# Nanobody variants against a SWIM-type domain-containing protein

The target was a SWIM-type domain-containing protein from Candidatus Bathyarchaeota.

Target sequence: MSLDRMVEKARRLLESGRVERVDEEHYNVIGDHGTYTVGRTYEGKVTCNCPGFMSKGRCSHSAAIIILTQTSRPQRVKRKGRG

Starting nanobody, numbered sequentially like the target: QVQLVETGGGLVQPGGSLRLSCTASGFTIDLANMRWVRQAPGKGLEWLSGINDIIRTTTYADSVKGRFTISRDNAKNTLYLQMNSLQPDDTAVYFCAASRLYYVPVSGVGYLKSYWGQGTQVTVSS

Backbone model:
């Protein structure tokens, strides 16, 4: 799945109310094939227990949480050199 | 490859208006957090306004609220900043920036990575 398609799916999950916050570090995401738990590690890595994440290290469920949690804060002004 | 190109800067008299454009290539702006930032001579970066179509939010810094309007045209993949009632202290280089989902090779860590344009100069002077 391309990154753009993953972001599109993440957007739909967020817009359709399929994301529930459980606590500061955990979310439930209602996907096409079941409900999955997305968590955030101490170091800030976002993980999911779905088969796609377990095999590829990325999925629309975890993408949705990255987008949700990193855009709900005031944006800090920074010129980034990552990458 | 991601690229952002700002245009529309120039010299304008106090009280005047300008519209800045930022055309993106390598990604679609409706899948990103888009924003405008400026840097006045000898000063740090100042965030002005942001639009995030993913969660449908538009925000403004207090210093520009009511005078500046952020907007976009998805068909042209272009972000705009309409600046009205310009004053000399609005003189700055204006940058367009985007935050997009990115995964670090090897580690696989995902985060919103920032990309910046080269900037366009706005000078407000009599």
């Amino acid at each position: 799945m391309s990154l753009d398609r993953m972001v599109e799916k993440a957007r739909r999950l967020l817009e359709s109310g399929r994301v529930e916050r459980v606590d500061e570090e955990h979310y439930n995401v209602i996907g096409d094939h079941g409900t999955y738990t997305v968590g955030r590690t101490y170091e800030g890595k976002v993980t999911c227990n779905c088969p796609g994440f377990m095999s590829k290290g990325r999925c629309s469920h975890s993408a949705a949480i990255i987008i949700l949690t990193q855009t709900s804060r005031p944006q800090r002004v920074k010129r980034k050199g990552r990458g | 490859q991601v690229q952002l190109v700002e245009t529309g800067g120039g010299l304008v008299q106090p009280g005047g208006s300008l519209r800045l454009s930022c055309t993106a290539s390598g990604f679609t702006i409706d899948l990103a957090n888009m924003r405008w930032v400026r840097q006045a001579p000898g000063k740090g970066l100042e965030w002005l306004s942001g639009i995030n179509d993913i969660i449908r939010t538009t925000t403004y810094a207090d210093s520009v609220k009511g005078r500046f309007t952020i907007s976009r045209d998805n068909a042209k993949n272009t972000l705009y900043l309409q600046m009205n009632s310009l004053q000399p202290d609005d003189t700055a280089v204006y940058f367009c920036a985007a935050s997009r989902l990115y995964y670090v090779p090897v580690s696989g860590v995902g985060y919103l990575k920032s990309y910046w344009g080269q900037g366009t100069q706005v000078t407000v002077s009599s």

Every structure and binding effect described here was computed rather than measured.

## Step 1: Y111Q + K113Y

In the binder's CDR3 loop, Y111 rested against target R82, while K113 had no lasting contact. Swapping both gave a large predicted loss, so the starting design remained the incumbent. The variant could not be placed reliably on the target. Losing the aromatic ring may have mattered, but the two swaps were not separated.

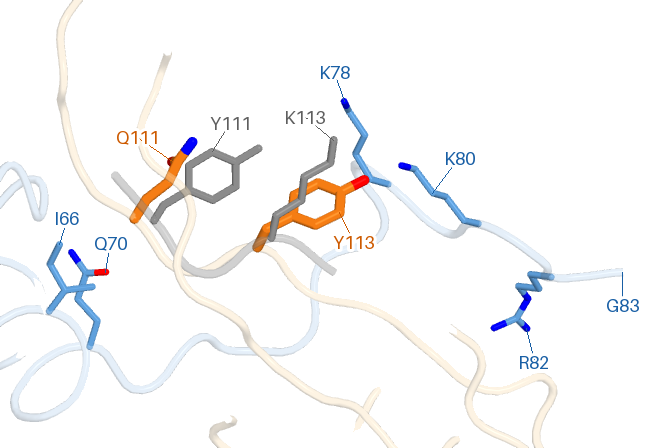
Y111Q + K113Y near target Q70, K80 and R82, with old side chains in gray, new ones in orange and target residues in blue. Here and below, any dashes link polar atoms that lie close in one sampled model; the text goes by what most predictions agree on, which may be fewer bonds.

## Step 2: V109D + S114A

Also in CDR3, V109 lay against target K45, and S114 grazed target K80. The pair was predicted to boost binding and became the incumbent. D109 formed a salt bridge with target K45, while A114 had no steady partner. The binder shifted, bringing its Y111 onto target T71 and S72, and its N33 took over from L112 in hydrogen bonding to target Q70. Placing an acid beside a basic stretch of the target plausibly helped.

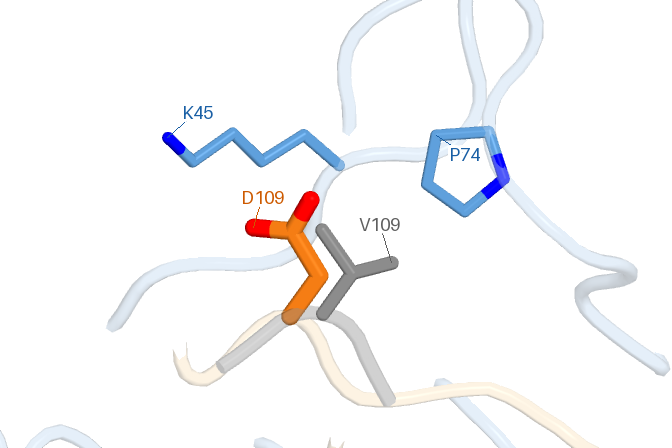
V109D with target K45 and P74.

## Step 3: S99Y + V106G

Neither S99 nor V106, both in CDR3, had a persistent target contact. Their replacement produced a large predicted gain, and both swaps were carried forward. Y99 reached target S72, while G106 remained free. Elsewhere, binder Y103 gained a hydrogen bond to the backbone of target C59 and binder L101 moved from target L3 to M6, although the salt bridge to target K45 disappeared. The added ring, the flexible glycine or both may have helped the loop settle.

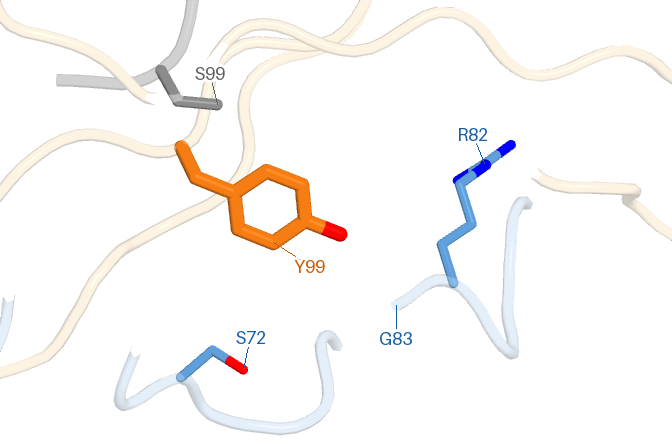
S99Y with target S72, R82 and G83.

## Step 4: R35Y + R56S

R35 in CDR1 brushed target Q70, and R56 in CDR2 formed a salt bridge with target E15. These swaps were predicted to diminish binding sharply and were dropped. Y35 only skimmed target Q70 and T71, and S56 found no partner. The binder also shifted, losing its hydrogen bonds to target Q70 and C59. Either the missing charge pair or the displacement could have contributed.

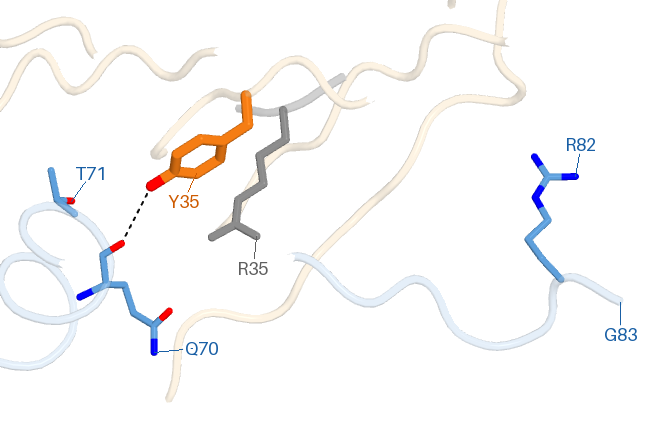
R35Y with target Q70, T71, R82 and G83.

## Step 5: Y103F + A114S

Binder Y103 nestled among target L3, M6, G57, R58 and I66, hydrogen bonding to S62 and the backbones of C59 and A63. The backbone of binder A114 now bonded to target Q75. The result was a predicted loss, and the incumbent stood. F103 kept most of the packing but none of the hydrogen bonds, whereas S114 kept the backbone bond. This pointed to the tyrosine hydroxyl, without excluding a cost from A114S.

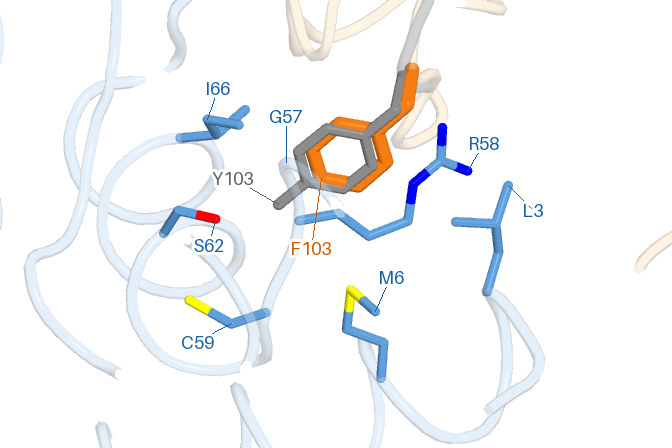
Y103F with target L3, M6, R58, C59, S62 and I66.

## Step 6: L101F + Y103F

L101 in CDR3 fitted against target M6, V7, A63 and I66, beside the hydrogen-bonded binder Y103. Phenylalanine at both positions brought a large predicted loss and was rejected. No dependable complex emerged. The loss exceeded that of step 5, suggesting that a ring at 101 crowded a nonpolar site suited to leucine.

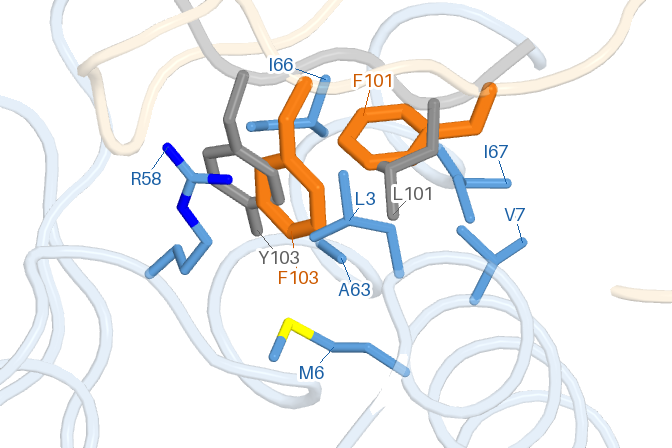
L101F + Y103F with target L3, M6, V7, A63 and I66.

## Step 7: I55T + L101F

I55 in CDR2 touched target Q70, and binder L101 occupied the patch around target V7 and I66. Predicted binding diminished greatly, leaving the incumbent in place. The variant's position was too uncertain to assign contacts. Crowding by F101 was again plausible, as was a cost from the smaller, more polar T55.

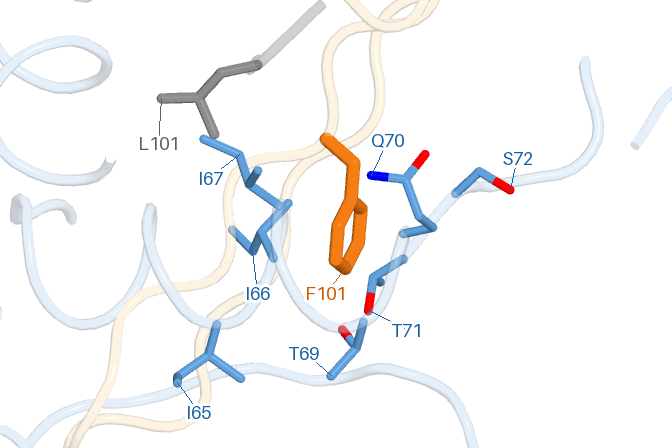
L101F, with the variant overlaid on the incumbent's pose, near target I66, I67, Q70 and T71.

## Step 8: I55S + A114S

Binder I55 leaned on target Q70, while binder A114 bonded through its backbone to target Q75. Two serines gave a large predicted loss and were not kept. The binder had no well-defined placement. Because A114S had accompanied a smaller loss in step 5, removal of the hydrophobic isoleucine was the stronger suspect.

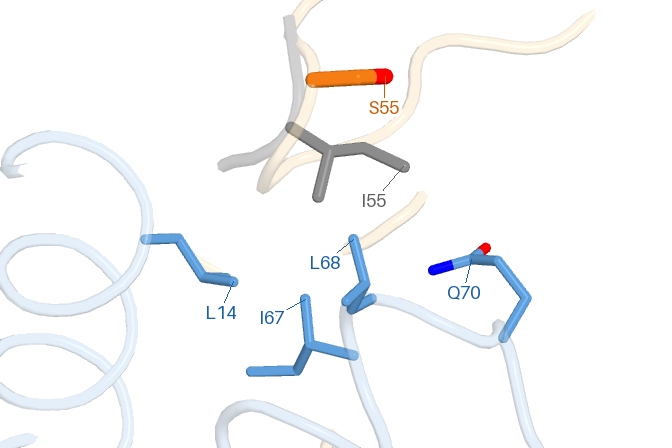
I55S, with the variant overlaid on the incumbent's pose, near target L14, I67, L68 and Q70.

## Step 9: Y99H + S107E

In CDR3, Y99 contacted target S72, and S107 lightly touched target K45. The swaps were predicted to diminish binding severely and were discarded. Although glutamate could in principle pair with that lysine, no trustworthy arrangement was found, and the contacts offered no explanation.

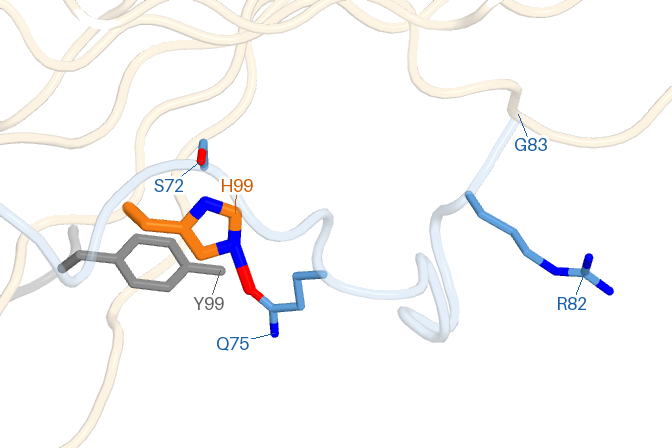
Y99H with target S72, Q75, R82 and G83.

## Step 10: A32G + A114S

A32 in CDR1 had no regular target partner, and binder A114 made its backbone bond to target Q75. A large predicted loss followed, so the incumbent was retained. The modelled complex was too uncertain to interpret. Glycine may have loosened CDR1, since a residue can shape a loop without touching the target.

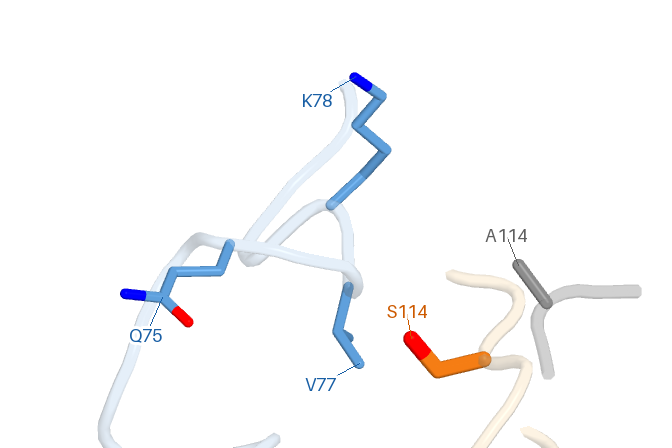
A114S with target Q75, V77 and K78.

## Step 11: Y111R + L112S

Binder Y111 lay along target T71, S72 and R73. Its neighbor L112 contacted target I66, Q70 and T71, sharing a backbone-to-backbone hydrogen bond with T71. Replacing both caused a large predicted loss, and neither swap survived. No reliable binding geometry remained, perhaps because two adjacent packing side chains had given way to polar ones, including an arginine near target R73.

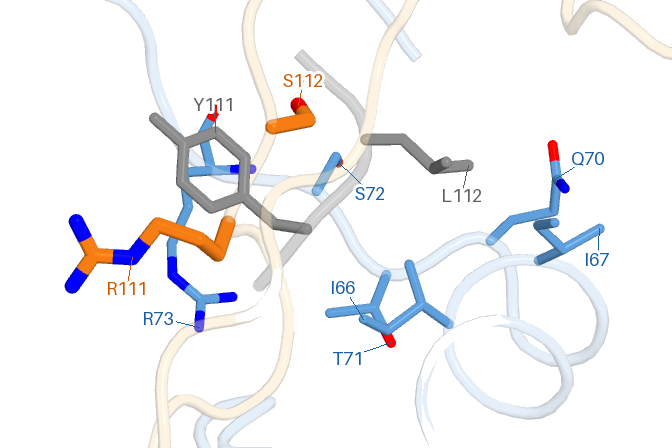
Y111R + L112S, with the variant overlaid on the incumbent's pose, near target I66, Q70, T71, S72 and R73.

## Step 12: R35K + D53Y

Binder R35 made glancing contact with target Q70, as did D53 in CDR2 with target R11. This pair was predicted to diminish binding greatly and was set aside. Y53 packed against target V7 and I67, but K35 lost touch with the target. Binder L101 left target M6, binder L112 lost its packing on target T71, and binder R56 came close to target R11. Removing an acid near two arginines may have helped outweigh the new packing.

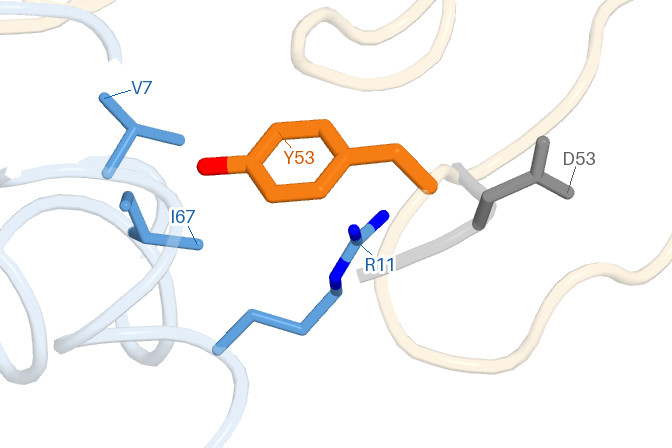
D53Y with target V7, R11 and I67.

## Step 13: R56F + Y103W

Binder R56 paired with target E15, and binder Y103 hydrogen bonded to target C59, S62 and A63. The incumbent stayed, as the swaps produced a large predicted loss. F56 rested on target E15, and W103 contacted target M6, G57, R58, A63 and I66. The salt bridge and hydrogen bonds were gone, suggesting that aromatic bulk could not replace these polar interactions.

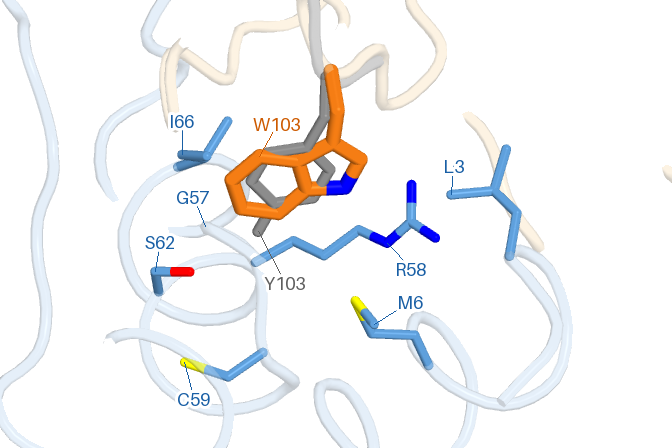
Y103W with target M6, G57, R58, C59, S62 and I66.

## Step 14: R35Q + L101F

Binder R35 just reached target Q70, while binder L101 sat against target M6, V7, A63 and I66. Predicted binding diminished steeply, and the variant was dropped. Like the earlier variants containing F101, it lacked a credible placement. That pattern implicated phenylalanine, although L101F was never tested alone.

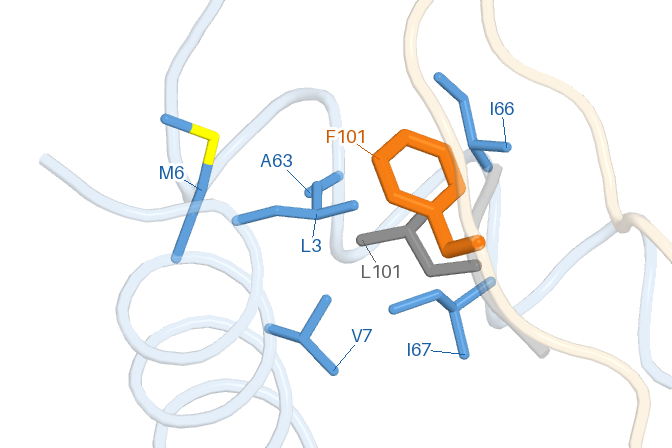
L101F with target M6, V7, A63 and I66.

## Step 15: N33I + S107A

N33 in CDR1 hydrogen bonded to target Q70, and binder S107 grazed target K45. The swaps were predicted to boost binding, making this variant the incumbent. I33 packed against target Q70, while A107 still only brushed target K45. Framework L45 gained contact with target V77, and binder R100 lost a salt bridge to target D4. Nonpolar packing against glutamine may have been worth more than the hydrogen bond, though S107A could have contributed.

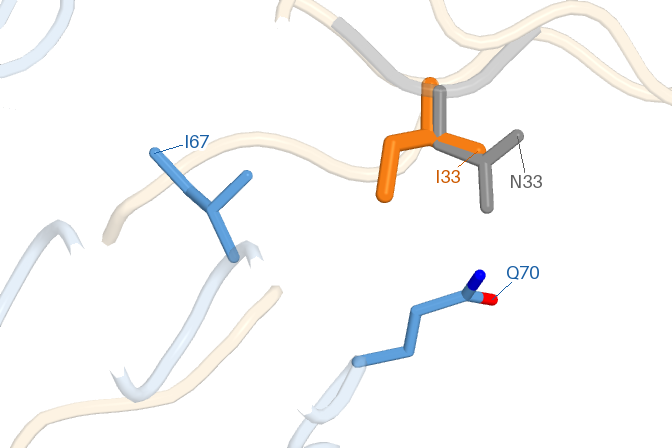
N33I with target I67 and Q70.

## Step 16: G108S + A114S

G108 in CDR3 skimmed target K45, V46, F53 and G57, and binder A114 bonded to target Q75. A predicted loss left the incumbent unchanged. S108 pressed against target F53 and G57, while S114 lost the backbone bond and only grazed target K78, R79 and G81. The binder shifted, giving up contacts from its I33 and R35 to target Q70, and its D109 switched from target R73 to R82. A side chain at 108 may have nudged the loop out of position.

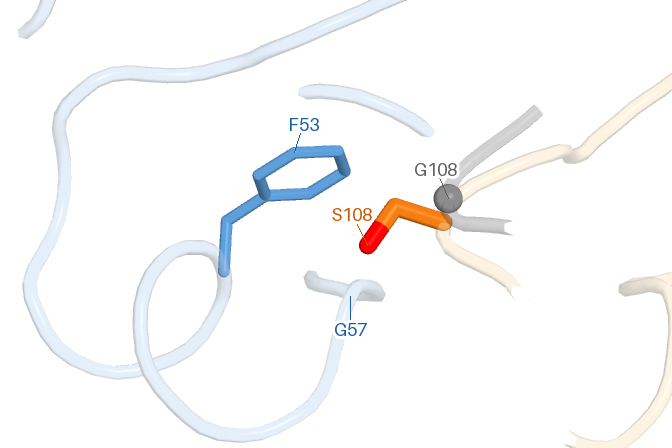
G108S with target F53 and G57.

## Step 17: Y103I + D109G

Binder Y103 combined its hydrogen bonds with packing against target L3, M6, R58 and I66, while binder D109 formed a salt bridge with target R73. The pair brought a large predicted loss and was rejected. I103 reached only target L3 and R58, and G109 made a backbone bond to target G57 in place of the salt bridge. A poorly filled site at 103 and the missing charge pair were both likely costs.

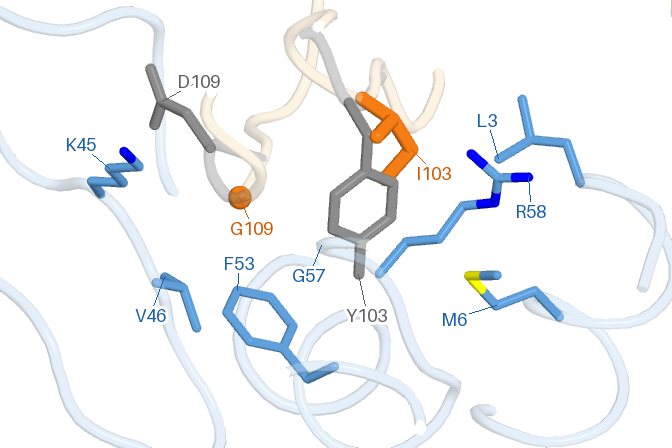
Y103I + D109G with target L3, M6, K45, G57 and R58.

## Step 18: Y103E + L112H

Binder Y103 and L112 both touched target I66, and they hydrogen bonded around target S62 and T71, respectively. These swaps were predicted to diminish binding severely and were not adopted. The variant had no clear orientation on the target. Charged or polar side chains probably suited the nonpolar surface around target I66 poorly.

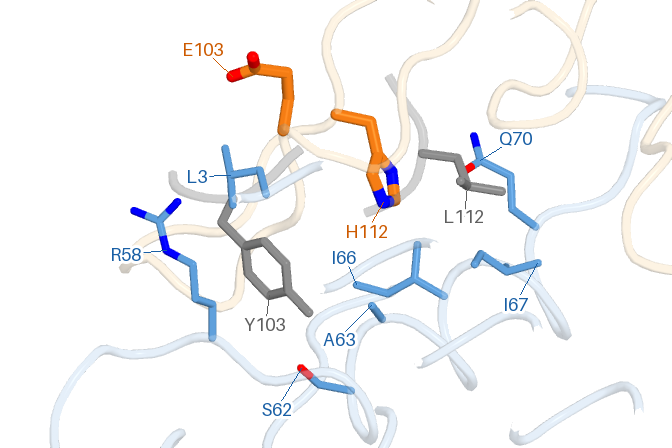
Y103E + L112H with target L3, R58, S62, I66 and Q70.

## The final design

The best design came from step 15. It carried N33I + S99Y + V106G + S107A + V109D + S114A and showed a large predicted gain over the start, with a confidently modelled interface.

Final sequence: QVQLVETGGGLVQPGGSLRLSCTASGFTIDLAIMRWVRQAPGKGLEWLSGINDIIRTTTYADSVKGRFTISRDNAKNTLYLQMNSLQPDDTAVYFCAAYRLYYVPGAGDGYLKAYWGQGTQVTVSS

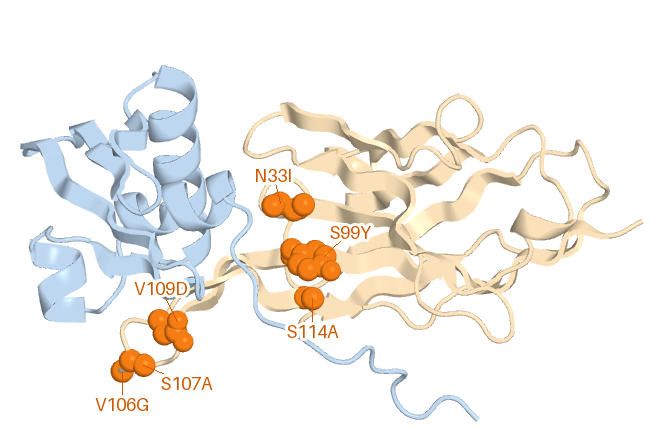
The final complex, with the target in pale blue, the binder in pale orange and side chains that differ from the start as orange spheres.

## What this target wanted from a binder

The predictions favored a CDR3 fitted closely to the target's helices. Binder L101 covered target M6, V7, A63 and I66, and binder Y103 supplied both a ring for packing and a hydroxyl for bonding to target C59, S62 and A63. Binder Y111 and L112 extended the interface from target I66 to R73.

Around this core, the predictions favored isoleucine at binder positions 33 and 55, which finished against target Q70 and L14. Binder L31 and I54 added nonpolar contacts with target V7 but were never varied. Complementary charges paired binder R56 with target E15 and binder D109 with target R73, while binder R35 hydrogen bonded to target Q70. The preferred binder also had tyrosine at 99 and small residues at 106, 107, 108 and 114.

Swaps to avoid, on these predictions, included phenylalanine at binder position 101, every tested replacement of Y103, polar residues at 55 or 112, and removal of the charge at 56 or 109. Because all swaps came in pairs, these single-position preferences remained inferences, best supported at 101 and 103.